Biochemist: A phenylalanine on one of the target's helices sits among several hydrophobic side chains of our starting design, a 78-residue minibinder. The target is an ABC transporter ATP-binding protein from Bacteroidota, possibly just one domain.

The target sequence is MLTIATEKIGKKYRREWIFRHVDLTLNAGTSYTFVGPNGSGKSTLLQLLAGNLPHTEGNLTYSQDATLIDPDSWFRQVSIAAPYLELVEELTLDELLTFHQTFKPFRNNLTTEAVADRLLLTHARHKEIKYFSSGMKQRVKLGLAFFSNAPVVILDEPTANLDRQGAAWYHEQVRQLGPDQLLLIGSNQPEEYDFCPNVLDVMQWK

The binder starts as EKRSFTFRPRTKRKSPDYRIVVDILEDDDGLTIRLRETGRRGPDFTTSFRFPTSREKIRRLLDKVRRYIVSLFGGLFE

Predicted structure:
Amino acid sequence: MLTIATEKIGKKYRREWIFRHVDLTLNAGTSYTFVGPNGSGKSTLLQLLAGNLPHTEGNLTYSQDATLIDPDSWFRQVSIAAPYLELVEELTLDELLTFHQTFKPFRNNLTTEAVADRLLLTHARHKEIKYFSSGMKQRVKLGLAFFSNAPVVILDEPTANLDRQGAAWYHEQVRQLGPDQLLLIGSNQPEEYDFCPNVLDVMQWK
Amino acid sequence: EKRSFTFRPRTKRKSPDYRIVVDILEDDDGLTIRLRETGRRGPDFTTSFRFPTSREKIRRLLDKVRRYIVSLFGGLFE
Repeated sequence: MLTIATEKIGKKYRREWIFRHVDLTLNAGTSYTFVGPNGSGKSTLLQLLAGNLPHTEGNLTYSQDATLIDPDSWFRQVSIAAPYLELVEELTLDELLTFHQTFKPFRNNLTTEAVADRLLLTHARHKEIKYFSSGMKQRVKLGLAFFSNAPVVILDEPTANLDRQGAAWYHEQVRQLGPDQLLLIGSNQPEEYDFCPNVLDVMQWK
Repeated sequence: EKRSFTFRPRTKRKSPDYRIVVDILEDDDGLTIRLRETGRRGPDFTTSFRFPTSREKIRRLLDKVRRYIVSLFGGLFE
């Protein structure tokens, strides 16, 4: 079982603590949602847990069945969808998927065609992403997170720009996550995490 | 033309020589993007992708491509 553990984690920018004294044990097989107002540190905490951002104090460990995972290799275990991570929109969908899989393989040996099908974007495979609607772009971001071969899935504001059909698609992908996967969500929209058993308010660590 | 991007994971290092290097190699028919992971224990890892597309399209976006690759590996910039 994959686990992320924090002990007294804090993050400081300049002279201001974004959060402090964070103690967490996050286990694969379930989901955790971090809530709080915009600017409360949700995205910062998610990036810290992803290994993208160093903590200021405290300890952060990753393990698989009580065996420590080397932090230098942690990036292989994580996939992320977030507003601050941009697609290369000048590529066609097909080009982006082919490019992505070179560096981060898709799970179950899914082909780029199969991924496009799962995105409900087969008809748009040869269209440049910059011409996609905001909802189509959001589905692409989410699909890259869901379909990459990484057990930790991190979603920041996952239903931003999605209509009702897109949100239903998102929930279906969440439902298909397996017992070896860990889902982490940053959200202020209850519909994004209404399935989630673990809801944590980042303000408790201010 | 060859453009190379290098980063190292910031949170902890396996060795001082550990590198992830992205090469972008341009020819008349497109771009080759090559990822090299070096300084690991055991053999270096290399993979590559041929991108049969307009080189002007990719050249204008080299920084976006670099940032996208970096986001996949969770590394921090030096």

Structural biologist: That is target Phe99, which binder Ile33, Phe49, Tyr68 and Ile69 contact. All structures and effects of sequence changes here are inferred by computation, not measured.

Biochemist: Characterise the effect of the binder substitutions R10P and I33R.

Structural biologist: Unfavourable: predicted binding suffers, so the starting design remains the parent sequence. Binder Ile33, on a strand, lay against target Phe99, while loop residue Arg10 only grazed target Pro54. The mutant cannot be placed reliably. A charge beside that ring may be costly, though proline could also distort the loop.

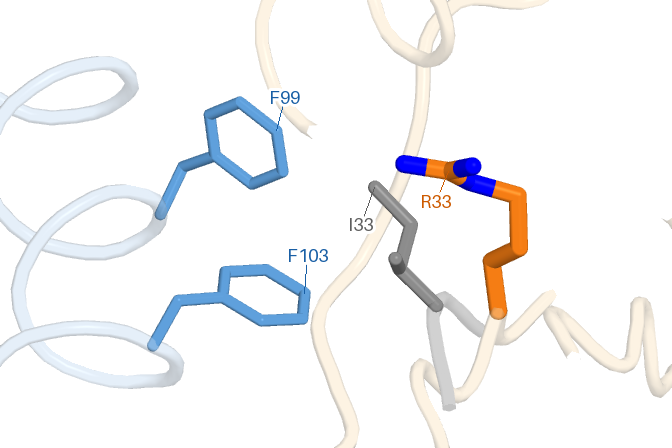
I33R near target Phe99 and Phe103, with old side chains gray, new ones orange and target residues blue. Here and below, any dashes link polar atoms that lie close in one sampled model; the description keeps to bonds found in a majority of the models.

Biochemist: Would R13Q with T53R help or hurt?

Structural biologist: Help, the model says, and this becomes the parent sequence. In a binder loop, Arg13 merely brushed target Asp72, whereas the shorter, neutral glutamine settles against Pro71 and Asp72. Binder position 53 makes no lasting contact either way, but its share cannot be separated.

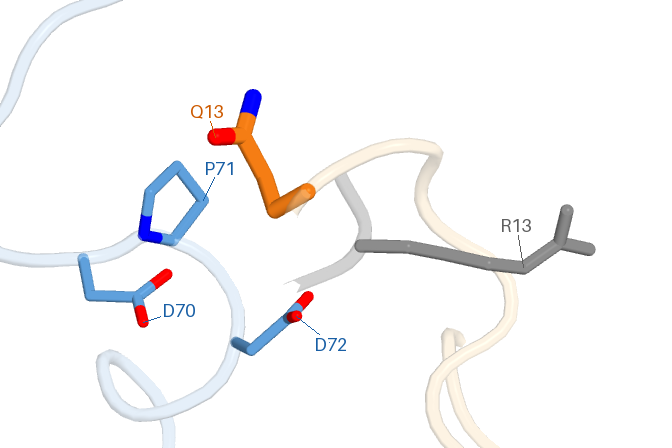
R13Q with target Asp70, Pro71 and Asp72.

Biochemist: Could T11L and I33V cost the binder some grip?

Structural biologist: No, the predicted grip stays about as before, and we keep the parent. Leucine cannot make binder Thr11's hydrogen bond to target Asp72. Valine, hydrophobic like isoleucine, keeps target Phe99 and adds Phe103, so loss and gain may cancel.

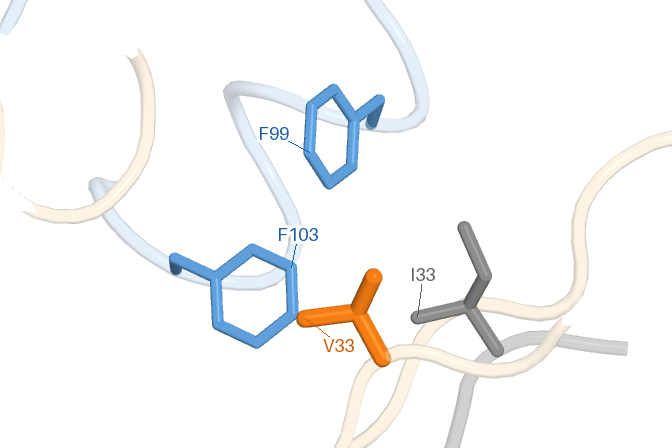
I33V with target Phe99 and Phe103.

Biochemist: Do I33P and F49H strengthen binding?

Structural biologist: No, predicted binding gets weaker, with no dependable arrangement of the complex, so both are dropped. Both binder strand positions touched target Phe99, and Phe49 also met Glu95 and Thr98. Proline disrupts strand hydrogen bonding and histidine is more polar than phenylalanine; either could be responsible.

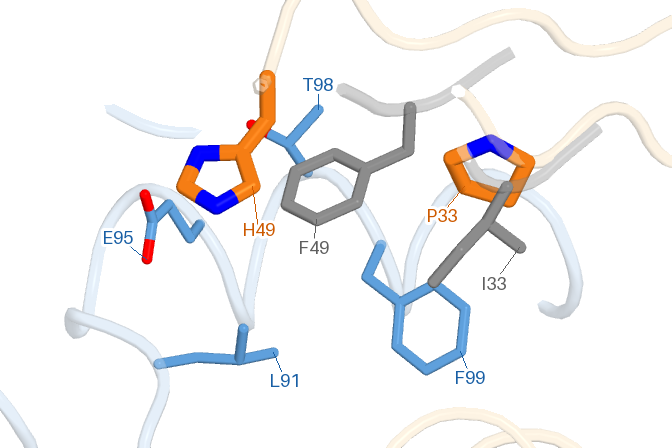
F49H and I33P with target Leu91, Glu95, Thr98 and Phe99.

Biochemist: What is the effect of Q13H with S71V?

Structural biologist: Neutral: modelled binding is essentially unaltered, and the parent stands. Histidine gives up glutamine's fit against target Pro71 and only skims Asp72. On the binder helix, valine lies against target Tyr84 and Leu85, where serine hardly reached Leu85, which perhaps compensates.

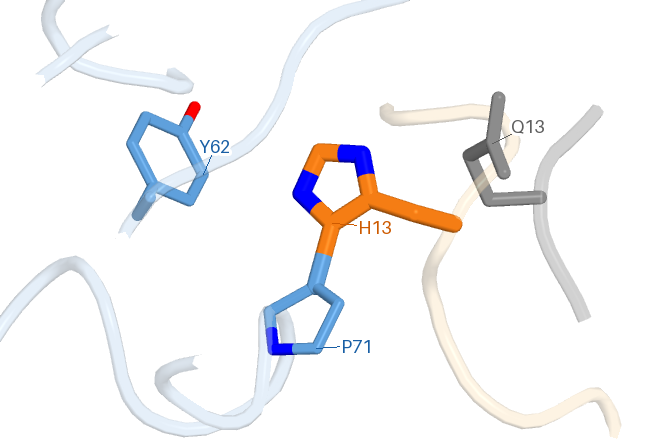
Q13H with target Tyr62 and Pro71.

Biochemist: Would E37D and G74H help or hurt?

Structural biologist: Neither, really, by prediction, so they are not kept. Shortening binder Glu37 loses its salt bridge to target Arg76. In a binder loop, histidine replaces a glycine that scarcely made contact, hydrogen bonding to target Asn52 and the Val78 backbone and nestling against Phe75 and Ile80. This may be an even trade.

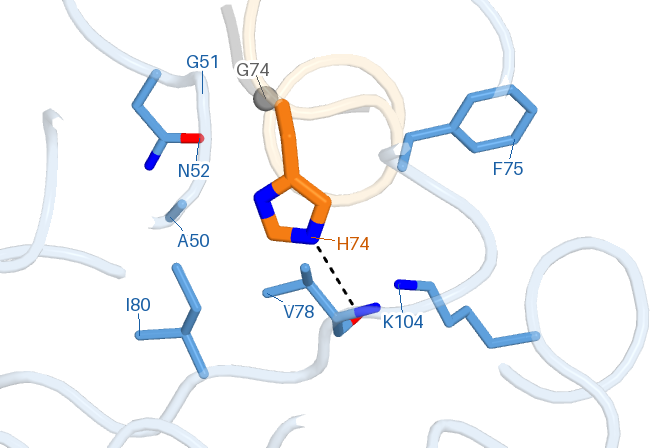
G74H with target Asn52, Phe75, Val78 and Ile80.

Biochemist: Could L35I and F73V loosen the grip?

Structural biologist: No, the computed grip is much the same, and the parent stays. Binder strand position 35 retains target Phe103 and adds Phe99. On the helix, valine still reaches target Phe75 and Phe103, suggesting that position 73 can manage without a ring.

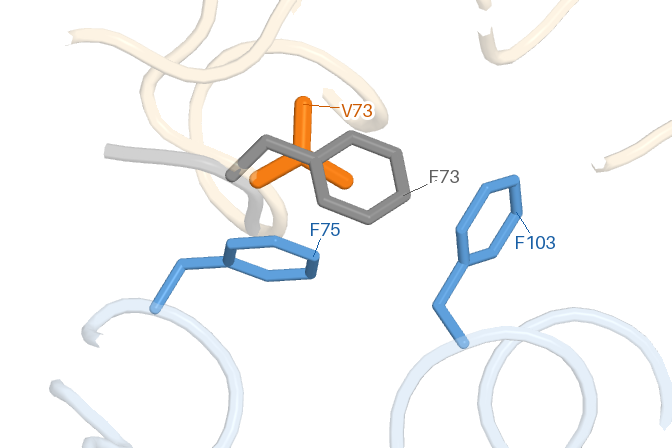
F73V with target Phe75 and Phe103.

Biochemist: Do F49K and G75N strengthen binding?

Structural biologist: No, binding is predicted to weaken, and both are discarded. Binder Phe49 covered target Glu95, Thr98 and Phe99, but lysine retains only Thr98. The loop asparagine gains a firmer contact with target Asn52 than glycine had. Losing the aromatic contact is the likelier cause, though it is not isolated.

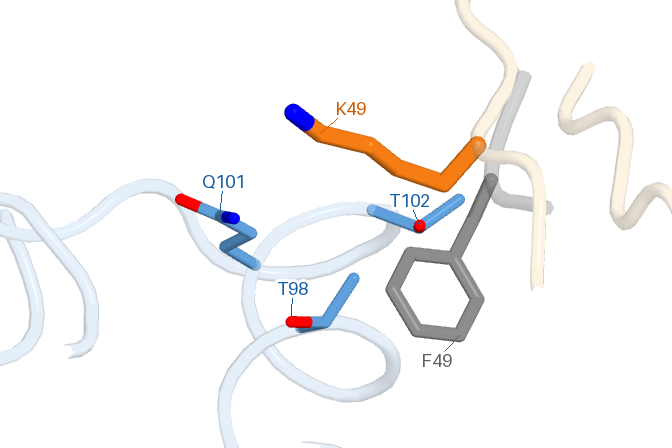
F49K with target Thr98, Gln101 and Thr102.

Biochemist: Characterise S48E on its own.

Structural biologist: Neutral: predicted binding hardly changes, so we stay with the parent. This binder strand serine had no stable contact, and glutamate only grazes target Thr102.

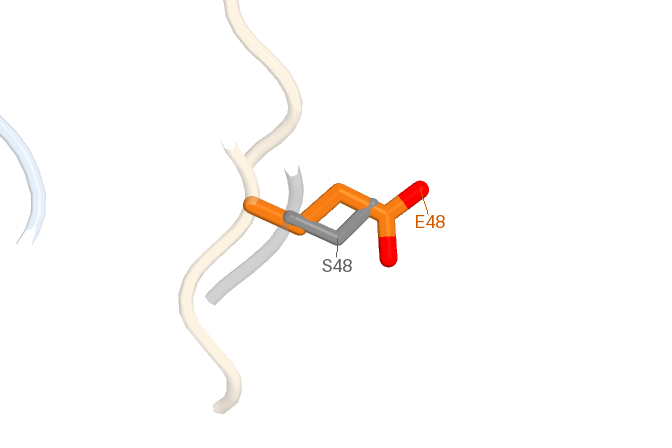
S48E, with no target residue near enough to draw.

Biochemist: Would D44E with T47A help or hurt?

Structural biologist: Help, according to the prediction, and both are carried forward. Binder strand position 47 shifts from target Thr102 to Phe103, where a small nonpolar alanine plausibly suits the ring. Loop position 44 stays out of contact, while binder Arg40 gains a hydrogen bond to target Ser73. Neither substitution can claim sole credit.

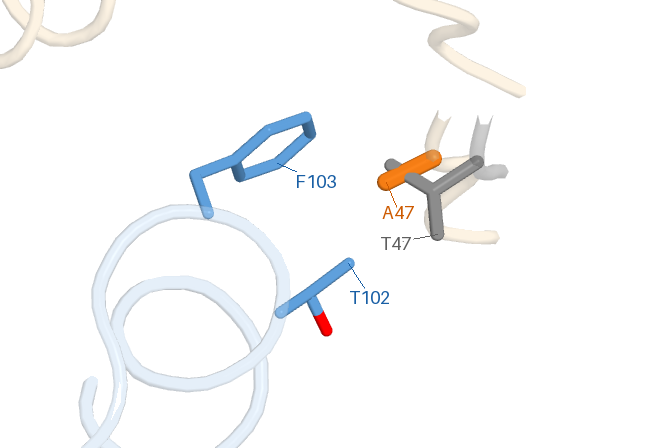
T47A with target Thr102 and Phe103.

Biochemist: Could S48E combined with K57R cost some grip?

Structural biologist: No, the modelled grip tightens, giving a new parent sequence. In a binder loop, Lys57 only just reached target Glu128; arginine's broader charged group forms a salt bridge with Glu95 and a hydrogen bond to the Glu90 backbone. Binder Arg41 also pairs with target Asp72. Binder Glu48 remains marginal and was neutral alone in the earlier parent, which points to K57R.

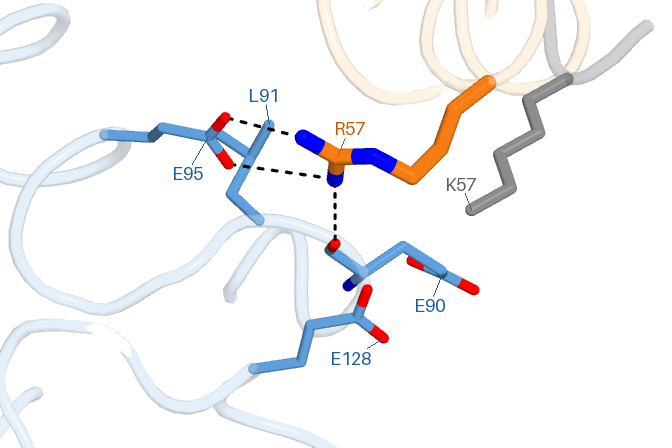
K57R with target Glu90, Leu91, Glu95 and Glu128.

Biochemist: Do V65A and I69L strengthen binding?

Structural biologist: Yes, predicted binding strengthens, and we keep both. These binder helix positions retain their partners, target Phe99 for both and Phe103 for position 69, while other contacts come and go. The contacts offer no clear explanation, but alanine and leucine generally favour helices more than the beta-branched residues they replace.

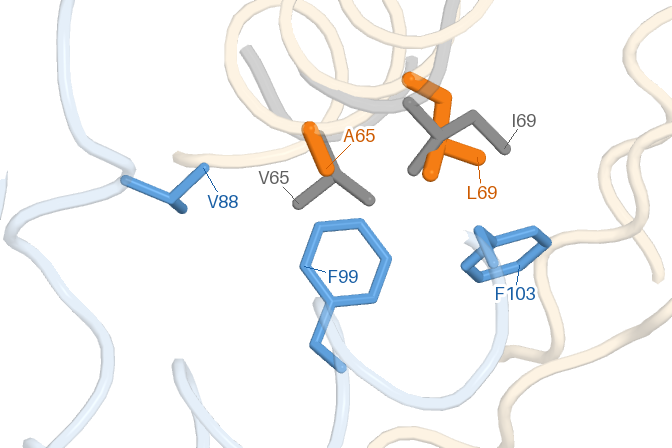
I69L and V65A with target Val88, Phe99 and Phe103.

Biochemist: What is the effect of F45M with K64W?

Structural biologist: Strongly unfavourable: predicted binding falls sharply, and the pair is rejected. Binder loop residue Phe45 rested on target Phe103, and helix residue Lys64 lay against Val88 and formed a salt bridge with Glu90. The mutant has no trustworthy placement. The lost ring, the lost charge or tryptophan's bulk could each contribute.

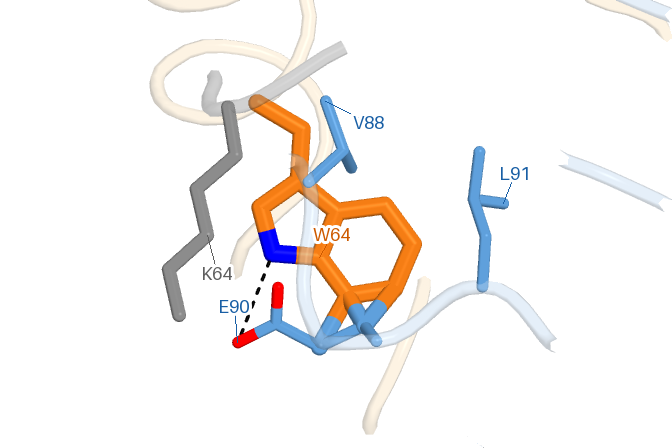
K64W with target Val88, Glu90 and Leu91.

Biochemist: Would R59P help or hurt?

Structural biologist: Help, in the model, so it joins the parent sequence. Neither residue at this binder loop position holds a target contact. Nearby, binder Arg55 now meets target Leu91 and binder Ile58 meets Glu90, while binder Leu61 lets go of Val88 and Glu90. Proline may act indirectly by stiffening the loop.

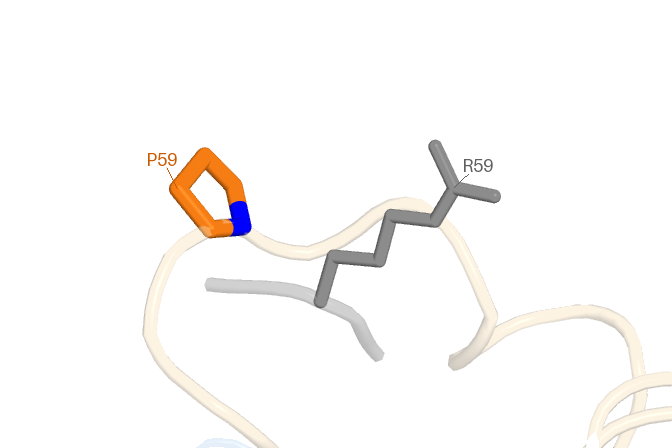
R59P, with no target residue close enough to show.

Biochemist: Could Q13R and K64R cost some grip?

Structural biologist: Yes, the predicted grip loosens, and the parent is retained. Binder Gln13 touched target His55 and Pro71 and hydrogen bonded to the Leu60 backbone; arginine bonds to the Pro71 and Asp72 backbone instead. Binder Arg64 keeps the salt bridge to target Glu90 and adds Glu86. However, binder Arg40 loses target Asp72 and Ser73, which may outweigh the gains.

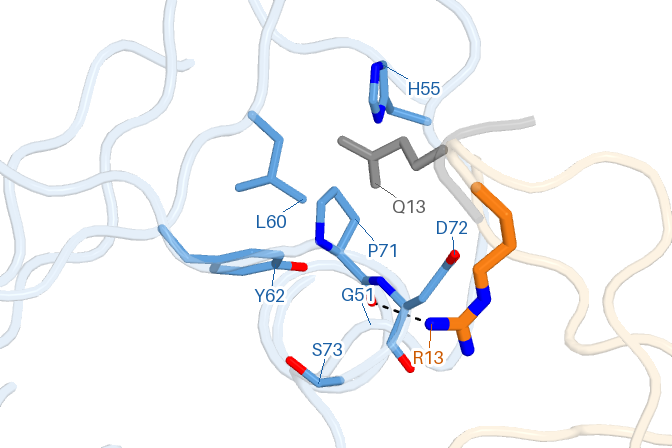
Q13R with target His55, Leu60, Pro71 and Asp72.

Biochemist: Do G42V and S71N strengthen binding?

Structural biologist: No, computed binding gets weaker, so neither is adopted. Asparagine reaches target Leu85 where serine had no persistent contact, and binder position 42 stays clear of the target. Binder Arg40 again loses target Asp72 and Ser73, perhaps because valine cannot adopt glycine's conformation in that loop.

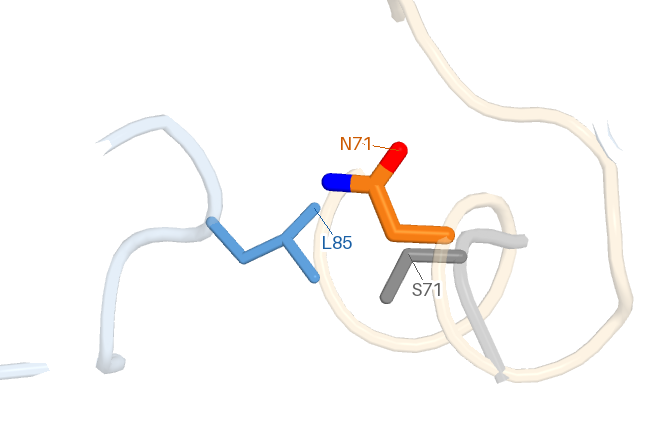
S71N with target Leu85.

Biochemist: Which design is best overall?

Structural biologist: The one carrying R13Q, D44E, T47A, S48E, T53R, K57R, R59P, V65A and I69L. It is predicted to bind far better than the starting design, with a confidently modelled interface.

Its sequence is EKRSFTFRPRTKQKSPDYRIVVDILEDDDGLTIRLRETGRRGPEFTAEFRFPRSRERIPRLLDKARRYLVSLFGGLFE

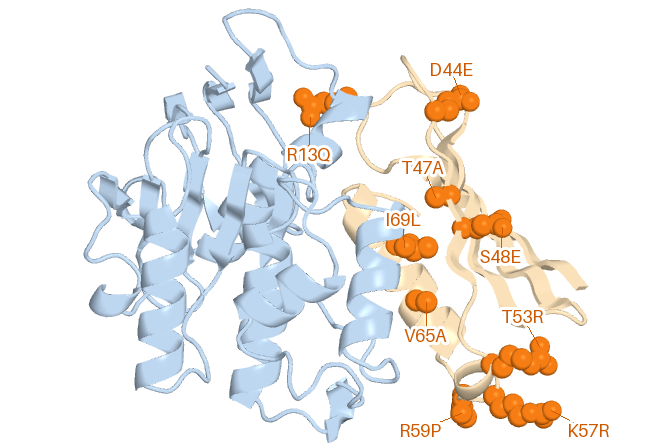
The final complex, with the target pale blue, the binder pale orange and side chains that differ from the start as orange spheres.

Biochemist: So what does this target want from a binder?

Structural biologist: The predictions favour nonpolar cover for target Phe99 and Phe103, supplied by binder Leu35, Phe45, Ala47, Phe49, Ala65 and Leu69. Binder Tyr68 joins that cover and hydrogen bonds to target His100, while binder Phe73 meets target Phe75.

Around this core, they favour complementary charges. Binder Arg55 pairs with target Glu95 and Glu128, Lys64 with Glu90, Arg67 with Glu86, Arg41 with Asp70 and Asp72, and Glu37 with Arg76. Binder Gln13 and Arg40 add hydrogen bonds. Arg57 and Pro59 came with gains but make no final contact, so loop shape may matter too.

The predictions argue against charged or polar residues at binder positions 33 and 49, proline at 33, replacing Phe45 and Lys64 together, and changes that dislodge Arg40. Those warnings come from paired substitutions, so the blame at any single position remains uncertain.